# Mutations at the helical interface of a minibinder against an OmpH family protein

## The target and its site

The target was an OmpH family outer membrane protein from Roseateles, possibly a single domain of it. The binder was a 66-residue helical minibinder. All structures and outcomes described here are model predictions; none was measured in an experiment.

Target sequence: MKTAITIAAVSLFAAMTGAAAQPLKIGFVDVQQVLQESAPSKAAGARLENEFGSRTKELQRLEARLREASEKLDKDAAVLSEEERGRRNRDLTNQKRELERRSREFQEDAERRQQEEQRVVKDRFDKAVKQVFEAEKYDLILQDNAPFRSAAVDVTKKVLDAMAAQK

Starting binder sequence: MSERERIEEKIKEMLEEAKGLGPVAYMLLKVIYEQILRAGDSEAEDILNFALWLFAYFRDKYRRRQ

Structure prediction before any mutation:
Amino acid sequence: MKTAITIAAVSLFAAMTGAAAQPLKIGFVDVQQVLQESAPSKAAGARLENEFGSRTKELQRLEARLREASEKLDKDAAVLSEEERGRRNRDLTNQKRELERRSREFQEDAERRQQEEQRVVKDRFDKAVKQVFEAEKYDLILQDNAPFRSAAVDVTKKVLDAMAAQK
Amino acid sequence: MSERERIEEKIKEMLEEAKGLGPVAYMLLKVIYEQILRAGDSEAEDILNFALWLFAYFRDKYRRRQ
């Protein structure tokens, strides 16, 4: 009776160890690397540069012209009539107001466009991570706080490739 | 140093480096810097990550022109 129970216990234990549950499949994605290297991120950067490139240069030219006009008035003030000094000061004031208006418009437009591009890239990133998760049957993909990780868990390149393949 | 102070220090460093990447890079990153100053603590990290991405774009472009 006791000998038969011992044999059965060993057999059950061996069966349990032989059918051990599969380990969890855990992945890690380096979000900063994906955002910096992904094709959609680079495309978003190019769009922002193209949209704001000429306006940036125009603002710089306006600033330079205002600076030059202000310096010239300072230099010439002693030999100008009060009427001419007044006229030049009014012109400088008008140029400053125009520069301030265009700078505010630039800030508002750039902030809006940058936020729109952030959402586009984030949506593409989320879609790519989900695709990798489902296709390779991950149980969990982590984004943060894994300073030590093996290449086996690192899905950063797979996510980058998935983002590049999206149309 | 608080997390907020670390984020603000990082964006300031990035903005100084952007002066060497051209006026468009500087102006666009300045917009993000001002966003961070207005943002709540929970949002500031996400905005910094966007700044890092935009900075990398311009840094790559600058290096290709070298």

The site lay on target helices, where apolar side chains (Leu35, Leu48, Phe52, Phe106, Val121) sat among polar and acidic ones (Gln36, Glu49, Glu111, Gln114, Gln118). The binder met it with helices 2 and 3. From helix 2, Met27, Leu28 and Val31 covered the region around target Phe52 and Phe106, while Arg38 formed a salt bridge with target Glu111. From helix 3, Phe50, Trp53 and Tyr57 lay against the target between Leu35 and Gln118. Each candidate below was built on the current lead, the best design up to that point.

## Helix 2 at Gln35 and the near face of helix 3

The first candidate carried Gln35 to Met, a mutation on helix 2. It was computed to be neutral, and the starting design remained the current lead. Gln35 had rested against target Glu111; Met35 kept that contact and added target Gln115. An apolar chain probably gained little between two polar partners.

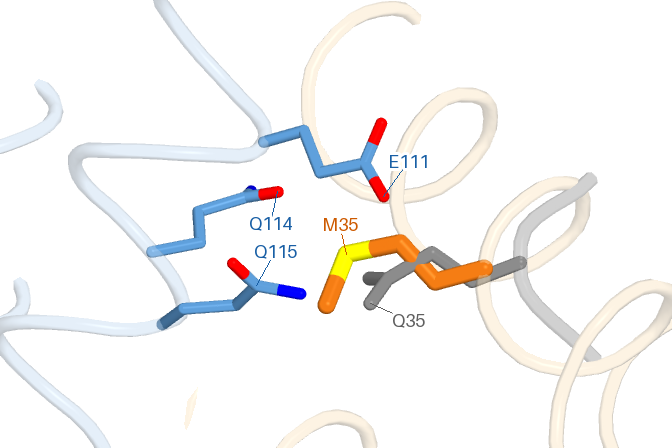
Close-up of Gln35 to Met, with the old side chain gray, the new one orange, and target Glu111, Gln114 and Gln115 blue. Only one of the repeated predictions is pictured each time, with dashes for its possible hydrogen bonds; some don't hold up in repeat predictions, and the text doesn't count them.

On helix 3, the next candidate changed Leu52 to Glu. The score barely moved, so the mutation was not carried forward. Leu52 had only grazed target Gln32 and Gln36, whereas Glu52 formed a hydrogen bond with Gln32. One polar contact at the margin of the interface may simply be worth little.

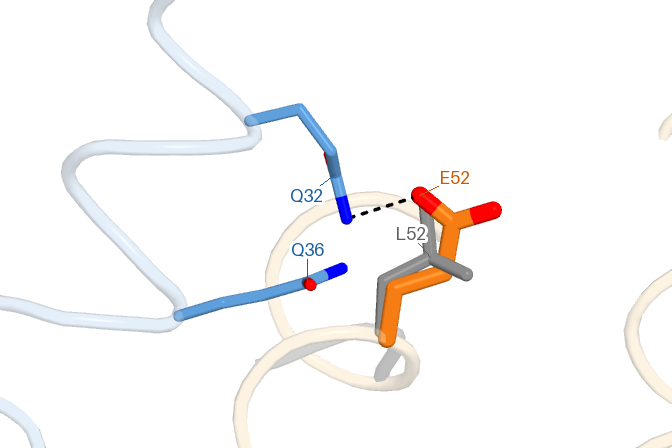
Close-up of Leu52 to Glu, with target Gln32 and Gln36.

A third candidate replaced Trp53, in the middle of helix 3, with Ile. This was predicted to stabilize the complex, a plain gain, and it became the current lead. Trp53 had packed against target Leu35, Ser41, Gln118 and Val121, and its side chain had bonded to the backbone of Ser41. Ile53 gave up that bond and the Gln118 contact but kept the other three. A compact apolar side chain may fit better beside Leu35 and Val121; nearby, binder Asn49 now reached Leu35 and Phe50 reached Leu48.

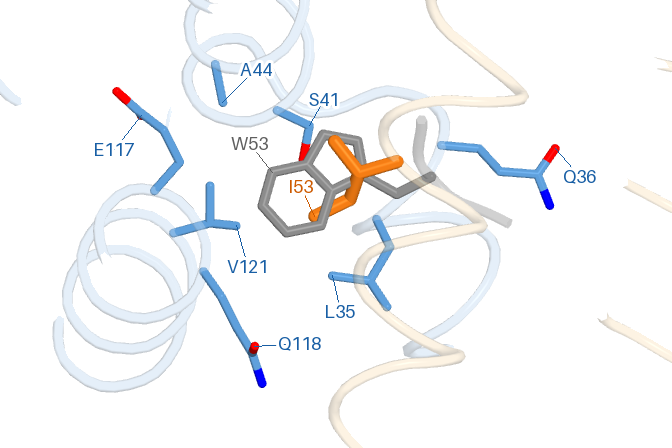
Close-up of Trp53 to Ile, with target Leu35, Gln36, Ser41, Ala44, Glu117, Gln118 and Val121.

## Between helices 2 and 3

Two mutations came together in the following candidate: Ile32 to Ala on helix 2 and Phe50 to Ile on helix 3. The pair was superior by the score, again a plain gain, and both were carried forward. Ala32 lost most of its predecessor's contact with target Gln114. Ile50 held all of Phe50's partners: Leu48, Gln114, Glu117 and Gln118. Less bulk between the helices might have eased their packing, but the pair was not separated, so neither mutation can take the credit.

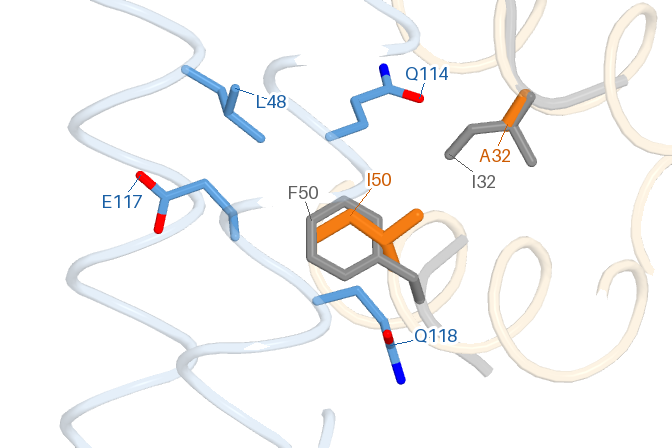
Close-up of Phe50 to Ile and Ile32 to Ala, with target Leu48, Gln114, Glu117 and Gln118.

Position 35 was then revisited with Gln35 to His. No meaningful change was predicted, and the current lead stood. Like Met before it, His35 touched target Glu111 and Gln115. The polar surroundings appeared to accept either side chain without rewarding it.

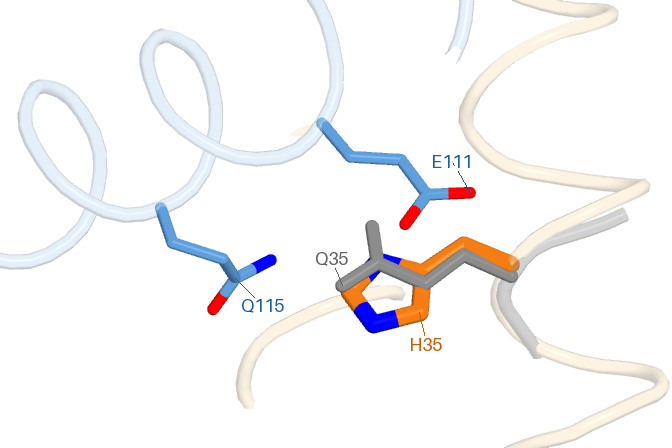
Close-up of Gln35 to His, with target Glu111 and Gln115.

Another candidate combined Met27 to Arg on helix 2 with Leu52 to Met on helix 3. It scored level with the current lead, which was kept. Arg27 retained Met27's contacts with target Thr56 and Phe106, and added Leu59 and a salt bridge with Glu63. Met52 settled on Gln32. The new charge pairing may have been offset by the cost of burying part of a charged chain.

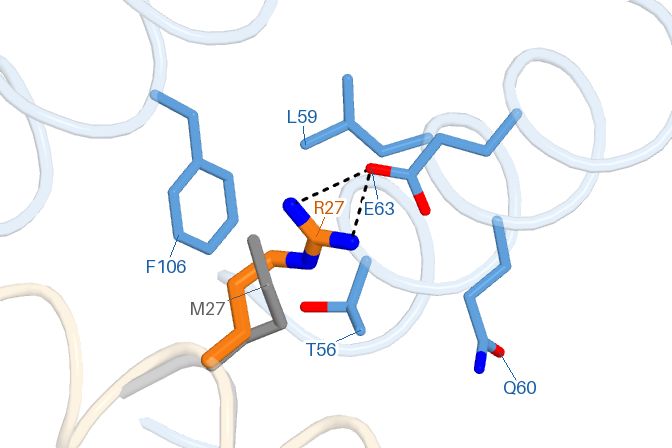
Close-up of Met27 to Arg, with target Thr56, Leu59, Gln60, Glu63 and Phe106.

With Ala56 to Val on helix 3, the prediction was once more neutral, and the mutation was set aside. Both side chains packed on target Gln36. The extra bulk was small and found no new target partner, which fits the flat result.

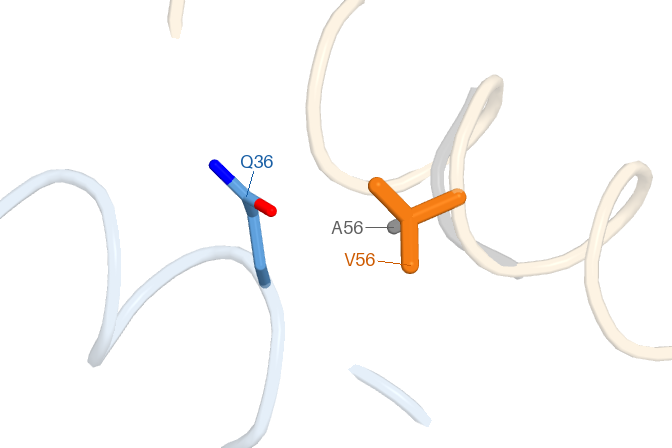
Close-up of Ala56 to Val, with target Gln36.

## Around Tyr57 on helix 3

The next candidate joined Leu28 to Phe on helix 2 with Tyr57 to Gln on helix 3. The pair was predicted to destabilize the complex severely, and the current lead was unchanged. Leu28 had packed on target Leu48 and Phe52, and Tyr57 on Gly45, Ala46 and Glu49, with a hydrogen bond to Glu49. The model could not place the altered binder reliably, so its contacts explain nothing, and the two mutations cannot be told apart.

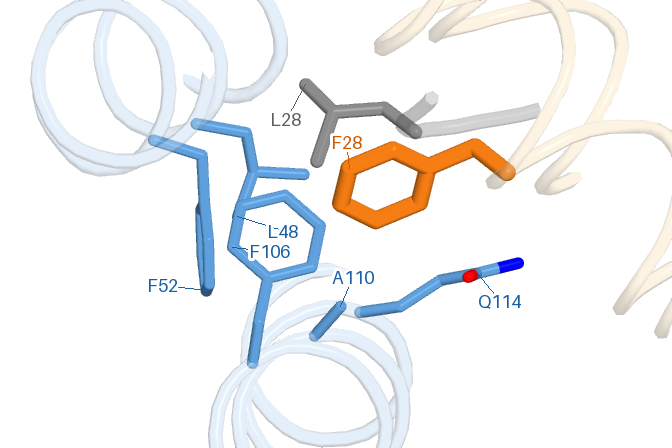
Close-up of Leu28 to Phe, with target Leu48, Phe52, Phe106, Ala110 and Gln114.

Tyr57 to Ser was then tested alone. It was computed to be unfavorable, a plain loss, and was rejected. Ser57 touched only target Lys42 and Gly45, losing Ala46 and both the packing and the hydrogen bond at Glu49. The likeliest reason is size: serine is too short to replace the broad tyrosine ring.

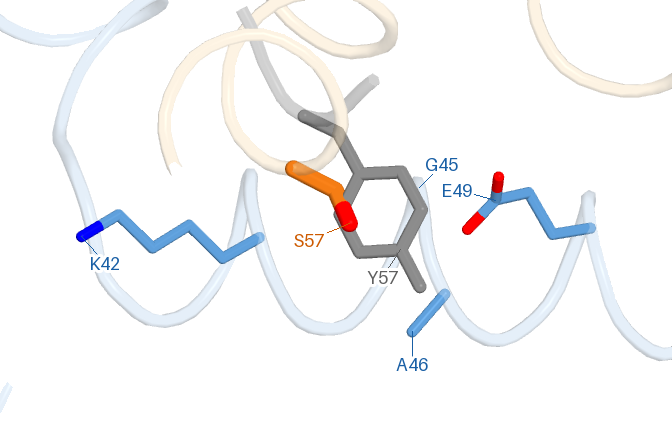
Close-up of Tyr57 to Ser, with target Lys42, Gly45, Ala46 and Glu49.

A further candidate paired Arg38 to Ile on helix 2 with Tyr57 to Asn. It was inferior by the score, and the lead remained in place. Asn57 preserved the hydrogen bond to target Glu49 but not the packing there, which suggests that the bond alone did not make up for the lost ring. Ile38 also gave up the salt bridge with Glu111, so the loss may have had two sources.

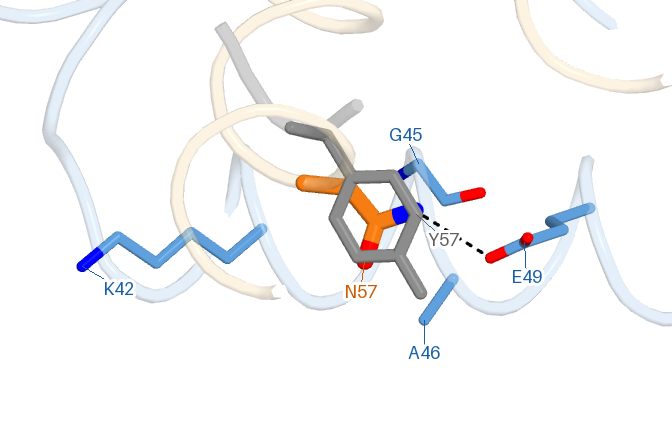
Close-up of Tyr57 to Asn, with target Lys42, Gly45, Ala46 and Glu49.

## Ile50, Phe58 and the flanks of both helices

On helix 3, Ile50 to Thr and Phe58 to Thr were introduced together. A large predicted loss followed, and neither was kept. Thr50 no longer reached target Leu48 or Glu117, and Thr58 lost Phe58's packing on Glu49. Swapping two apolar side chains for smaller, more polar ones probably weakened the contact surface, though the share of each is unknown.

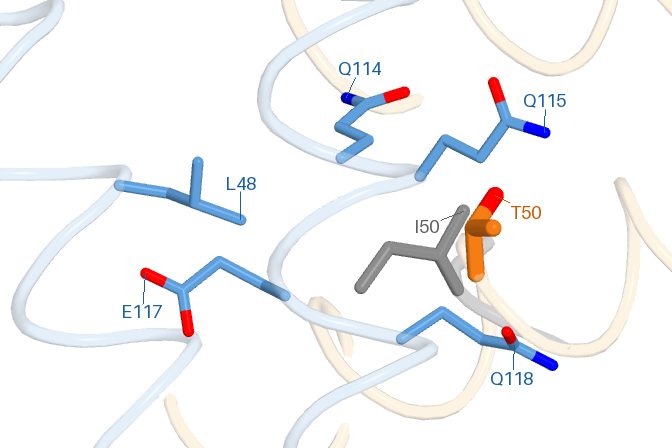
Close-up of Ile50 to Thr, with target Leu48, Gln114, Gln115, Glu117 and Gln118.

Glu34 to Phe on helix 2 came with Phe58 to Leu on helix 3 in the next candidate. It was predicted to destabilize the complex, a plain loss, so the current lead held. Phe34 only brushed target Gln107, as Glu34 had, and Leu58 still packed on Glu49. Binder Leu28 lost its contact with Leu48, but the contacts at the mutated positions do not account for the drop.

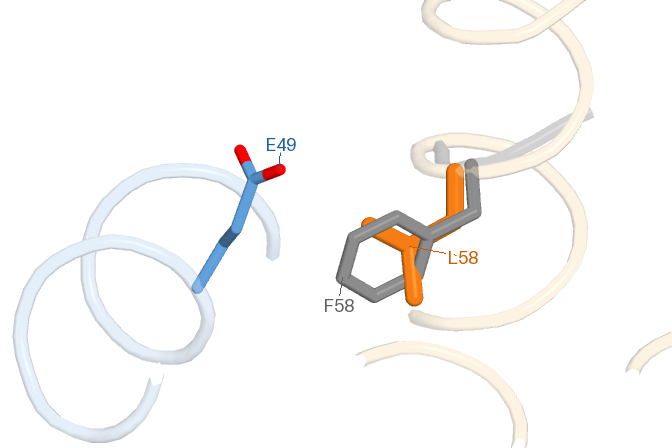
Close-up of Phe58 to Leu, with target Glu49.

Met27 to Glu on helix 2 was next combined with Asn49 to Asp on helix 3. The score was essentially unchanged, and neither mutation was adopted. Glu27 kept target Thr56 but lost Phe106, as might be expected of an acidic chain beside an aromatic ring. Asp49 stayed on Leu35 and gained a hydrogen bond to Gln118, a possible compensation.

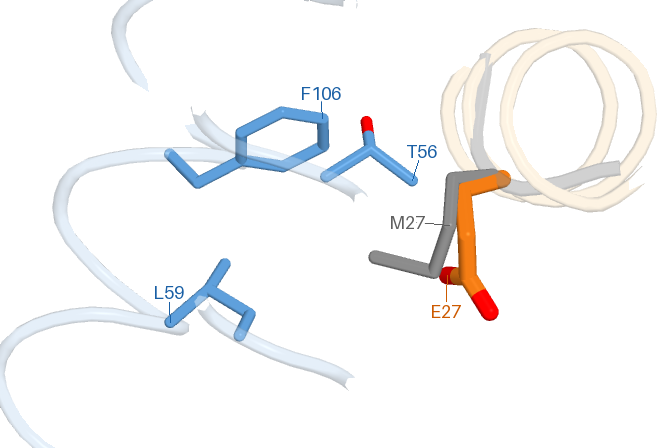
Close-up of Met27 to Glu, with target Thr56, Leu59 and Phe106.

Glu34 to Ser and Leu54 to Ile, on helices 2 and 3, formed another pair. It was predicted to be neither better nor worse, and the lead stayed as it was. Ser34 formed a hydrogen bond with target Gln107, while Ile54 packed on Leu48 and Gln114 just as Leu54 had. Leucine and isoleucine are close in size and polarity, consistent with so small an effect.

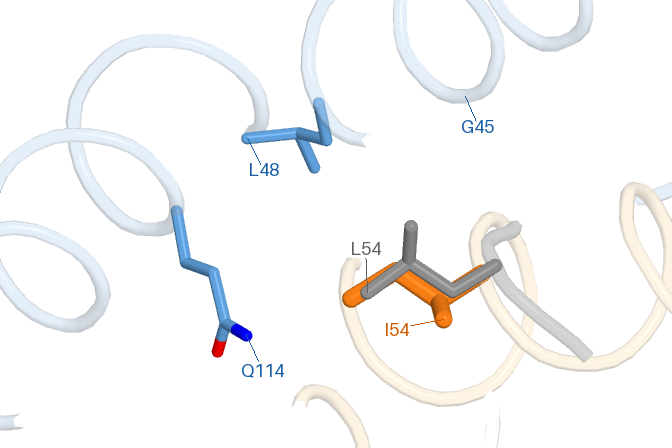
Close-up of Leu54 to Ile, with target Gly45, Leu48 and Gln114.

Two helix 2 mutations followed, Val31 to Leu with Gln35 to His. Their combined effect was computed to be negligible, and they were not carried forward. Leu31 kept target Phe106 and Gln107 but lost Ala110, Glu111 and the bond from the binder's backbone to Gln107. His35 again touched Glu111 and Gln115. Both residues at position 31 are apolar, which may explain the tolerance.

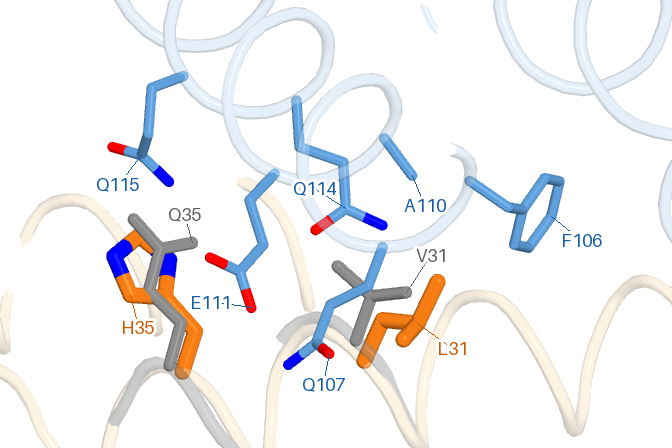
Close-up of Val31 to Leu and Gln35 to His, with target Phe106, Gln107, Ala110, Glu111, Gln114 and Gln115.

The last candidate placed Asn49 to Phe and Lys61 to Gln on helix 3. It too was predicted to match the current lead without surpassing it. Phe49 spread from target Leu35 onto Gln118, Val121, Lys122 and Phe125, but Gln61 lost the salt bridge with Glu49. Added aromatic contact may have balanced the lost charge pairing.

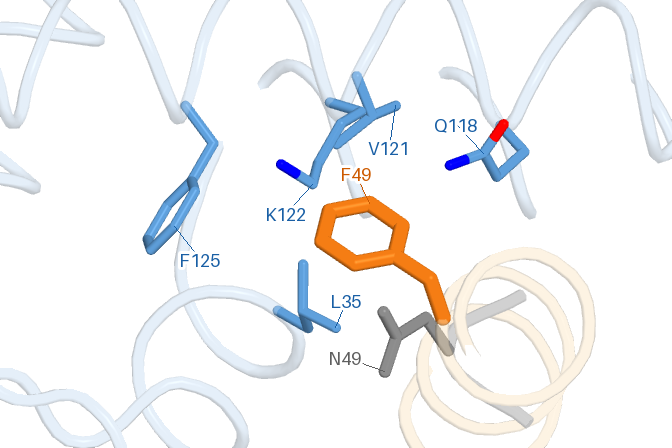
Close-up of Asn49 to Phe, with target Leu35, Gln118, Val121, Lys122 and Phe125.

## The final design

The overall best was therefore the design carrying Trp53 to Ile, Ile32 to Ala and Phe50 to Ile. Against the starting design it showed a large predicted gain, with a confidently modelled interface.

Final binder sequence: MSERERIEEKIKEMLEEAKGLGPVAYMLLKVAYEQILRAGDSEAEDILNIALILFAYFRDKYRRRQ

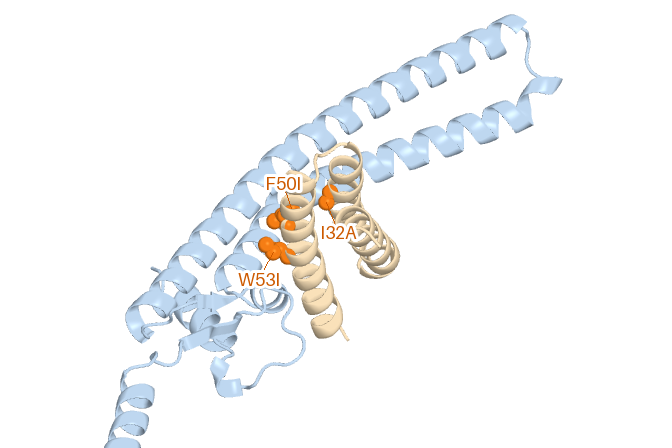
The whole final complex, target pale blue and binder pale orange, with the side chains that differ from the starting design as orange spheres.

## What this target wants from a binder

The predictions favor a compact apolar core on helix 3. Isoleucine at position 53, facing target Leu35 and Val121, was preferred to tryptophan in a direct test. Isoleucine at position 50, near Leu48, was favored over phenylalanine only alongside Ala32, and threonine there failed only alongside a change at Phe58.

Tyrosine at position 57 is the clearest residue to keep. Serine alone was unfavorable, and glutamine and asparagine also lost in pairs. A broad aromatic ring that can also hydrogen bond appears to suit target Gly45, Ala46 and Glu49. Phe58 is best left alone too, since both candidates that changed it lost, though each carried a second mutation.

On helix 2, Leu28 and the salt bridge from Arg38 to target Glu111 are prudent to retain, but neither was tested in isolation. Position 31 accepted leucine in place of valine, at least beside His35.

Elsewhere there is freedom rather than advantage. Position 35 tolerated Met and His, position 52 Glu, and position 56 Val. Positions 27, 49, 54 and 61 accepted changes only within pairs, where opposing effects could be hidden. What the predictions advise against is trading the ring at position 57 for a small polar side chain, or thinning the apolar contacts at positions 50 and 58 together.